Side-chain substitutions in a nanobody against a bacterial histidine kinase

The target was a signal transduction histidine kinase from Eubacteriales, possibly a single domain of it. Its binding site was a mostly helical surface on which acidic side chains lay beside hydrophobic ones.

Target sequence: MTFTEKIEDILPEIDIDTGLMYCGDDEELFEEVVGEFIDGEMTASIEENYENENWKNYQIQVHAVKGTSLTIGAKKLHEEAMEIEQSVKKGDVDFAKEHHEAFMSHYKNVLEGLKRCIE

The binder was a nanobody (VHH) of 123 residues, with the starting sequence: QVQLVESGGGLVQPGGSLRLSCAASGFIFRRSSMTWVRQAPGKGPEWIATIESRGSATYDDSTKGRFTISRDNAKNTLYLQMTSLKPEDTALYYCAKVLILRIFYPGLEFDYRGPGTQVTVSS

Structure prediction before any mutation:
């Protein structure tokens, strides 16, 4: 199976056409970008900043997830990150606390699915 | 945690040869584009060569034909074979992972280069 066929099978929520579009329709580049998304994951440090209520660093990291997830076509994850980022910018940490666990669970699920696709 | 460690540098006479190695861990090496860069004292960094994940390589004109970049994905290792060395090749040589998503990380640091290995070409 090709890389994109594996994504369709294992992690169908990824909008491959969007991810390829950002990569100039270059499938090899798309694979490299997905690899970088996996290698640069921040789950442990996001959780640490959340637990320490370090909202400035939390916001910076969620911003990075927002941008990188859109680039690979993970649109639902992108939207979740965007909503949390915007709430923290406004000082609405209650929204972030309500949604953090679901966001982190989904982020880990996307990472795990992509790891299966890339090898 | 990304780690890159160069080796194989040293003192060599003009016309000599060296093979540099770069051991990689903490990232998906086989899917990454990799590069060699050198920096002589008092000068800015100078790109040498880039190799894509599948082996396609590009080179700077100044070292083309003398230096060959290669990779062994099974060993997570990047190489630079240097021949016909000249005194002007004296520099710190380091490997780096090409970063495509870097623009999304303002305020976060990624250090995806090694500390380098010194190459000194002298009579």
């Amino acid at each position: 199976m090709t890389f994109t066929e594996k994504i369709e099978d294992i992690l169908p929520e990824i909008d491959i056409d969007t991810g390829l579009m950002y990569c100039g329709d270059d499938e090899e580049l798309f694979e490299e970008v997905v690899g970088e998304f996996i290698d640069g994951e921040m789950t442990a440090s996001i959780e640490e900043n959340y637990e320490n209520e370090n909202w400035k660093n939390y916001q910076i990291q969620v911003h990075a997830v927002k941008g990188t997830s859109l680039t690979i076509g993970a649109k639902k994850l992108h939207e979740e990150a965007m909503e949390i980022e915007q709430s923290v910018k406004k000082g609405d940490v209650d929204f972030a606390k309500e949604h953090h666990e679901a966001f982190m669970s989904h982020y880990k699920n996307v990472l795990e699915g992509l790891k299966r696709c890339i090898e | 945690q990304v780690q890159l460690v160069e080796s194989g540098g040293g003192l060599v006479q003009p016309g000599g040869s060296l093979r540099l190695s770069c051991a990689a861990s903490g990232f998906i090496f086989r899917r990454s584009s990799m590069t060699w860069v050198r920096q002589a004292p008092g000068k800015g960094p100078e790109w040498i060569a880039t190799i894509e994940s599948r082996g396609s390589a590009t080179y700077d004109d100044s070292t083309k034909g003398r230096f060959t970049i290669s990779r062994d994905n099974a060993k997570n290792t990047l190489y630079l074979q240097m021949t016909s060395l000249k005194p002007e090749d004296t520099a710190l040589y380091y490997c780096a992972k090409v970063l495509i998503l870097r623009i999304f990380y303002p305020g976060l640091e990624f250090d995806y280069r090694g500390p380098g290995t010194q190459v000194t070409v002298s009579s």

Both chains were numbered sequentially, without an antibody numbering scheme. Every structure and binding effect described here was computed rather than measured.

In the starting model, the binder's CDR1 loop met target residues Glu31, Glu32, Ile38, Asp39, Ile118 and Glu119, and CDR2 faced Glu28. CDR3 covered the surface around target Val33 and Glu36 and a second stretch from Ile60 to Thr71. Each candidate was made from, and compared with, the best design so far, called the template.

1. The substitution p.Leu99Phe replaced a CDR3 leucine that only grazed target Glu36. It was a large predicted gain for binding. Phe99 rested against Glu36, while elsewhere binder Tyr105 reached target Met42 and binder Arg30 lost its salt bridge to target Glu119. The broad ring probably covered the methylene groups of the glutamate better than leucine had, for even a charged residue offers some nonpolar surface. This candidate became the template.

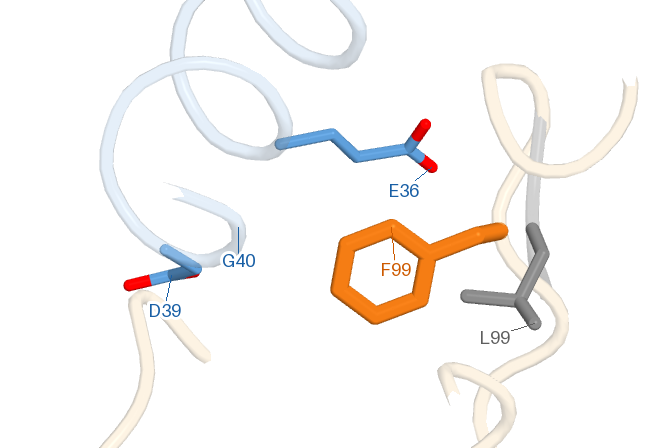
Close-up of p.Leu99Phe, with the old side chain in gray, the new one in orange, and target Glu36, Asp39 and Gly40 in blue. Throughout, dashed lines are the polar contacts of just the one model drawn; only those that persist from model to model count as bonds in the text.

2. In CDR3, p.Ile100Val shortened a residue that lay against target Leu29, Glu32, Val33 and Glu36 and made a backbone hydrogen bond to Glu36. With the template as the baseline, it kept predicted affinity about level. Valine preserved all these contacts, which suggested that the extra carbon of isoleucine mattered little in this setting. The template retained Ile100.

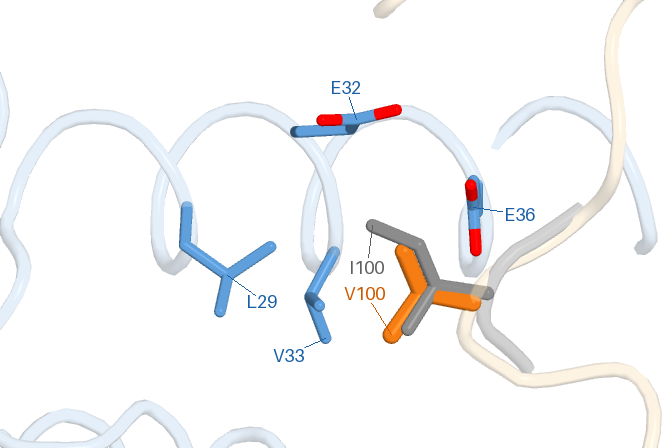
Close-up of p.Ile100Val with target Leu29, Glu32, Val33 and Glu36.

3. The substitution p.Ser32Gln enlarged a CDR1 serine that had only marginal contact with target Glu32. With it, the modelled association seemed to deteriorate sharply. Gln32 could not be placed reliably, so no new contacts could explain the result. One possibility was that the loop had room only for a small residue here. Ser32 was kept.

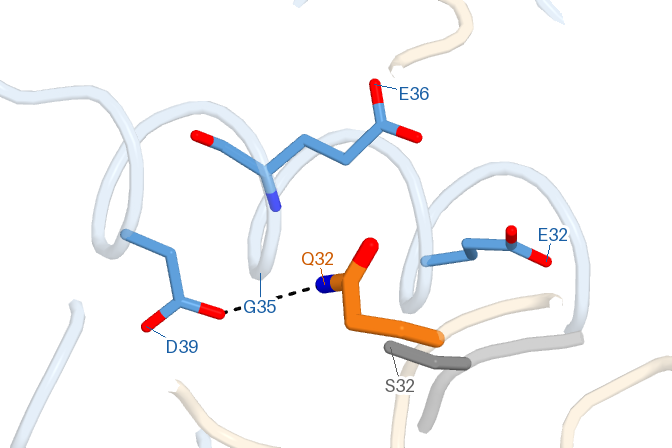
Close-up of p.Ser32Gln with target Glu32, Gly35, Glu36 and Asp39.

4. In CDR1, p.Arg30Tyr replaced an arginine that hydrogen-bonded to the backbone of target Ile118 and Glu119 and leaned on Glu119. The variant showed greatly reduced predicted binding. Tyr30 kept the bond to Ile118 but made neither contact with Glu119. A flexible, positive side chain probably suited this acidic end of the target chain better than a rigid, neutral ring. Arg30 stayed.

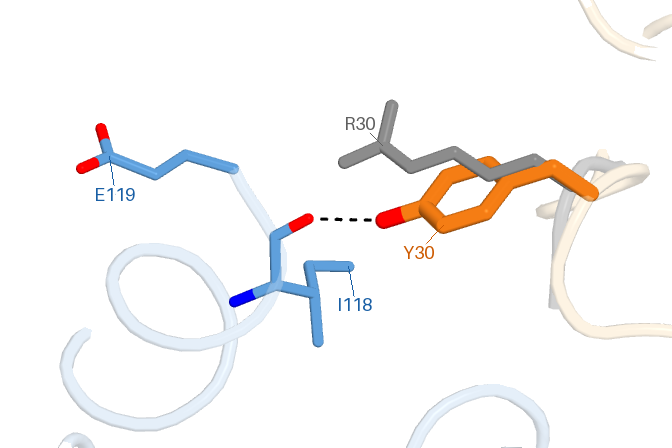
Close-up of p.Arg30Tyr with target Ile118 and Glu119.

5. In CDR2, p.Arg54Asn replaced an arginine that lay against target Glu28, made a backbone hydrogen bond to it, and formed a salt bridge with target Glu31. The computed verdict was a loss. Asn54 still touched Glu28 and hydrogen-bonded to it through the side chain, but the backbone bond and the salt bridge were gone. The new bond may have been a poor replacement for one that anchored the loop's main chain. The template was unchanged.

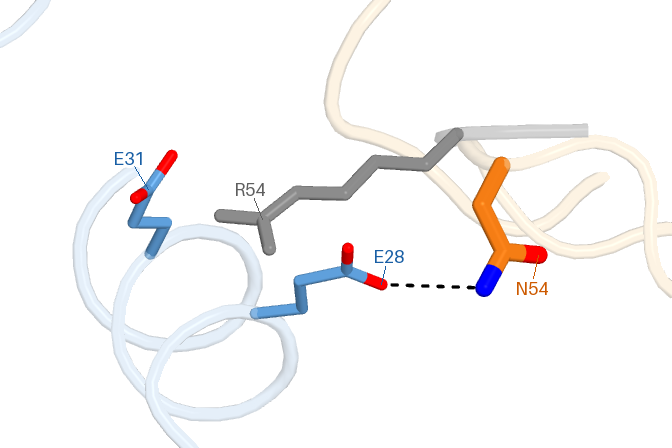
Close-up of p.Arg54Asn with target Glu28 and Glu31.

6. The substitution p.Lys97His altered a CDR3 lysine that formed salt bridges with target Glu32 and Glu36 and pressed against the latter. It was a large predicted loss for binding. His97 made neither bridge and scarcely reached Glu36. Histidine is shorter than lysine and mostly uncharged at neutral pH, so it probably lacked both the reach and the charge for this acidic pair. Lys97 was retained.

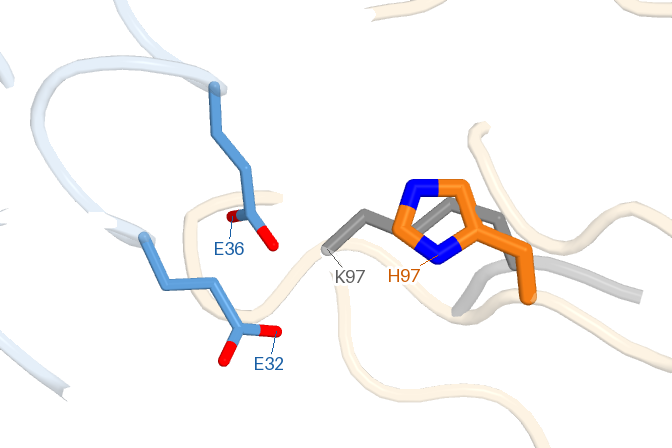
Close-up of p.Lys97His with target Glu32 and Glu36.

7. The substitution p.Phe99Asn exchanged the CDR3 ring resting on target Glu36 for a small amide. Relative to the template, it lowered predicted affinity steeply. The position of Asn99 was uncertain, so its contacts could not be read. Together with the leucine comparison, the result suggested that this position benefited from a large nonpolar surface. Phe99 remained.

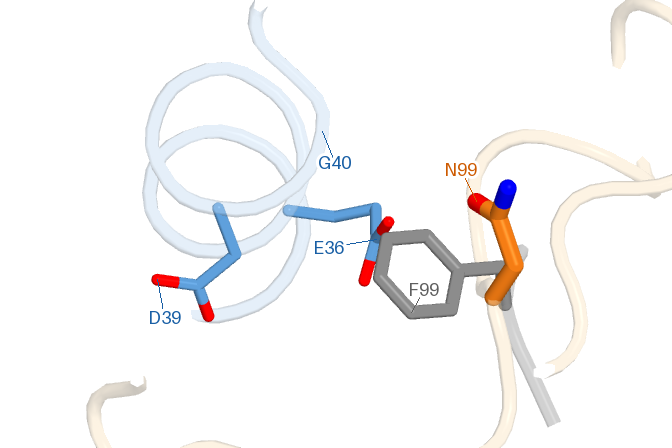
Close-up of p.Phe99Asn with target Glu36, Asp39 and Gly40.

8. In CDR1, p.Arg31Leu replaced an arginine that lay against target Glu31 and Ile118 and formed a salt bridge with that glutamate. With it, the modelled association seemed to improve greatly. Leu31 gave up the bridge but still touched both residues, and binder Pro106 gained contact with target His63. Packing apparently mattered more here than charge, perhaps because leucine could sit beside Ile118 without the cost of stripping water from a charged group. This candidate, carrying Leu31 and Phe99, became the template.

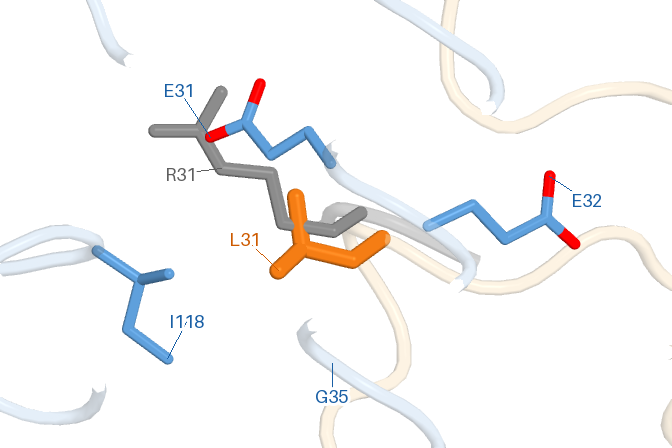
Close-up of p.Arg31Leu with target Glu31, Glu32, Gly35 and Ile118.

9. The substitution p.Leu31Ile swapped the leucine touching target Glu31 and Ile118 for its isomer. The variant showed much weaker predicted binding. Ile31 kept contact with Glu31 but not Ile118, and binder Ile28 came away from target Gly35 and Ile38. Binder Arg30 gained a salt bridge to target Glu31, while binder Arg54 moved its bridge from Glu31 to Glu28. Isoleucine branches closer to the backbone than leucine does, which probably spoiled the fit of CDR1 despite their similar hydrophobicity. Leu31 was kept.

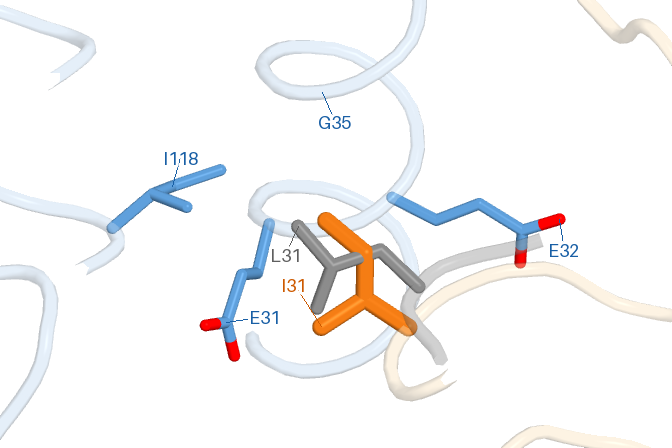
Close-up of p.Leu31Ile with target Glu31, Glu32, Gly35 and Ile118.

10. The substitution p.Ile100Val was applied again, now to the Leu31 template, in which Ile100 touched target Glu32, Val33 and Glu36 and made a backbone hydrogen bond to Glu36. The predicted verdict was a loss. Val100 kept the bond but traded contact with Glu32 for Leu29, and binder Pro106 and Leu108 parted from target His63 and Ile60, respectively. The shorter side chain may have shifted CDR3, costing contacts that included one gained only after the earlier valine candidate. A substitution tolerated in one background thus need not be tolerated in another. Ile100 stayed.

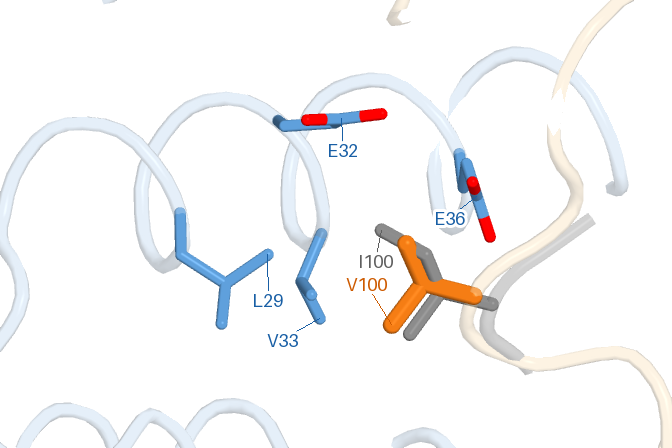
Close-up of p.Ile100Val with target Leu29, Glu32, Val33 and Glu36.

11. In CDR2, p.Arg54Ile put a branched, nonpolar residue in place of the arginine that bridged to target Glu31 and held target Glu28 by packing and a backbone hydrogen bond. It was a heavy predicted loss for binding. Ile54 kept only the packing. Binder Ser53 also lost its hydrogen bond to Glu28, binder Glu52 no longer lay near that residue, and binder Leu108 left target Ile60. Isoleucine probably disturbed the polar contacts of the whole CDR2 loop. The template kept Arg54.

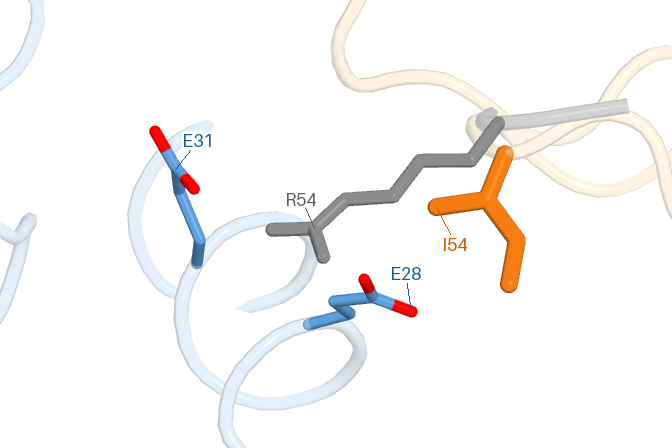
Close-up of p.Arg54Ile with target Glu28 and Glu31.

12. The substitution p.Glu52Ala removed a CDR2 carboxylate that sat close to the like charge of target Glu28. Against the template baseline, it lowered predicted affinity. Ala52 only brushed target Glu28 and Glu32, and binder Pro106 and Leu108 lost their contacts with target His63 and Ile60. The local contacts did not explain the result, since removing a repulsion would ordinarily help. Glu52 may have supported the arrangement of the loops, and it was retained.

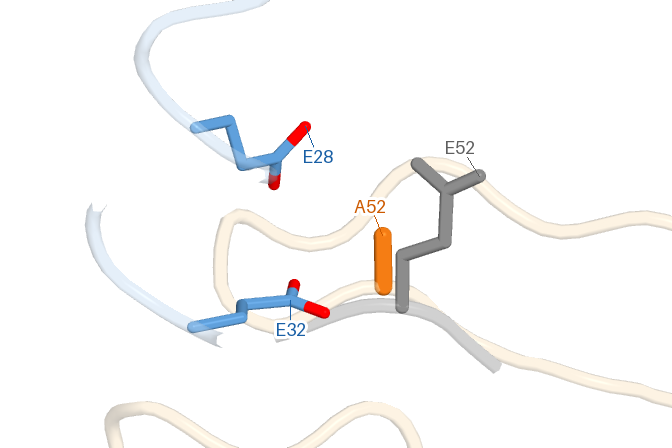
Close-up of p.Glu52Ala with target Glu28 and Glu32.

13. In CDR1, p.Ser33Tyr replaced a serine that hydrogen-bonded to target Glu32 through both backbone and side chain. The variant showed reduced binding in the prediction. Tyr33 lay against Glu32 and bonded to it, but the backbone bond disappeared. Binder Ser53 switched its hydrogen bond from target Glu28 to Glu32, and binder Arg54 lost its backbone bond to Glu28. The bulky ring probably displaced CDR2, outweighing new contacts from binder Arg30 and Tyr105 to target Glu31 and Glu36, respectively. Ser33 remained.

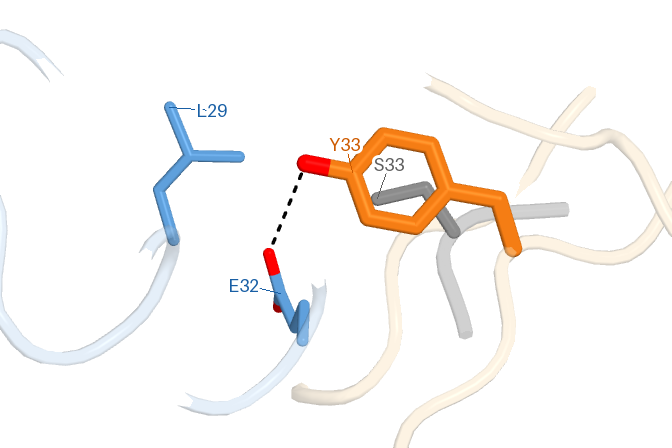
Close-up of p.Ser33Tyr with target Leu29 and Glu32.

14. The substitution p.Arg54Ser put a small polar residue in place of the CDR2 arginine that engaged target Glu28 and Glu31. With it, the modelled association seemed to hold. Ser54 lost the packing and the salt bridge, but kept the backbone hydrogen bond to Glu28 and added one from its hydroxyl. Arginine and serine both made the backbone bond, whereas asparagine and isoleucine did not, so that bond probably mattered more than charge. With no clear gain, the template was unchanged.

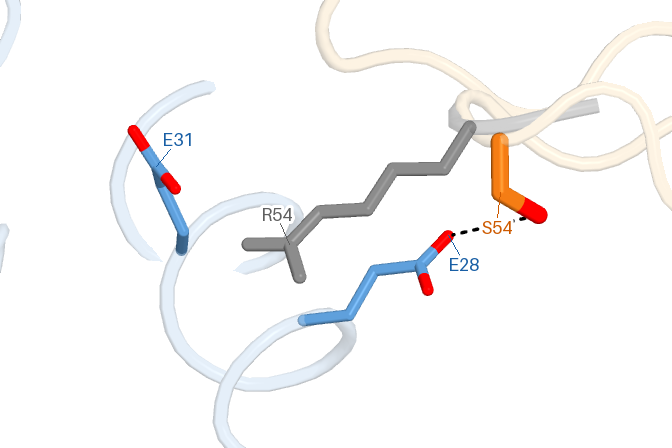
Close-up of p.Arg54Ser with target Glu28 and Glu31.

15. In CDR3, p.Val98Phe enlarged a valine that hardly reached target Glu36. The computed verdict was neutral. Phe98 likewise made little contact. Binder Lys97 gained a salt bridge to target Glu32 and packing against Glu36, while binder Pro106 and Leu108 left target His63 and Ile60. These indirect changes may have cancelled out, and Val98 was kept.

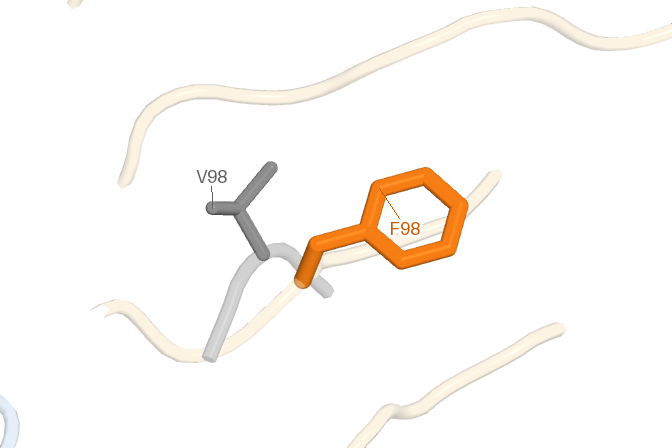
Close-up of p.Val98Phe, with no target residue near enough to be drawn.

The best design overall was candidate 8, p.Arg31Leu + p.Leu99Phe. It was predicted to bind far better than the starting design, and its interface was modelled with confidence.

Final sequence: QVQLVESGGGLVQPGGSLRLSCAASGFIFRLSSMTWVRQAPGKGPEWIATIESRGSATYDDSTKGRFTISRDNAKNTLYLQMTSLKPEDTALYYCAKVFILRIFYPGLEFDYRGPGTQVTVSS

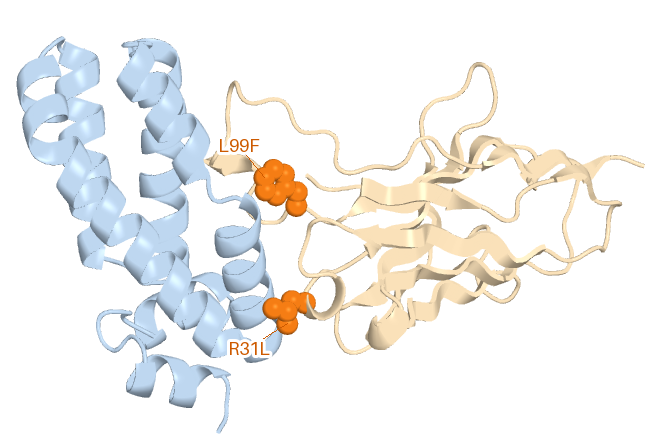
The whole final complex, with the target in pale blue, the binder in pale orange, and the side chains changed by p.Arg31Leu + p.Leu99Phe as orange spheres.

For this target, the predictions favored well-fitted nonpolar side chains despite the acidic surface: leucine at binder position 31 against target Glu31 and Ile118, phenylalanine at 99 against Glu36, and isoleucine at 100 beside Val33. They favored positive charge at particular places, with Lys97 facing target Glu36 and Arg30 at the end of the target chain. They also favored residues that preserved backbone hydrogen bonds, namely serine at 33 for target Glu32 and arginine or serine at 54 for target Glu28. Binder Phe27, Ile28, Leu101, Phe104, Tyr105, Pro106 and Leu108 supplied further packing, although none was varied.

The predictions disfavored glutamine and tyrosine in place of the small serines at 32 and 33, isoleucine at 31 or 54, asparagine at 54 or 99, tyrosine at 30 and histidine at 97. They also favored keeping Glu52 over trimming it to alanine, despite the like charge nearby.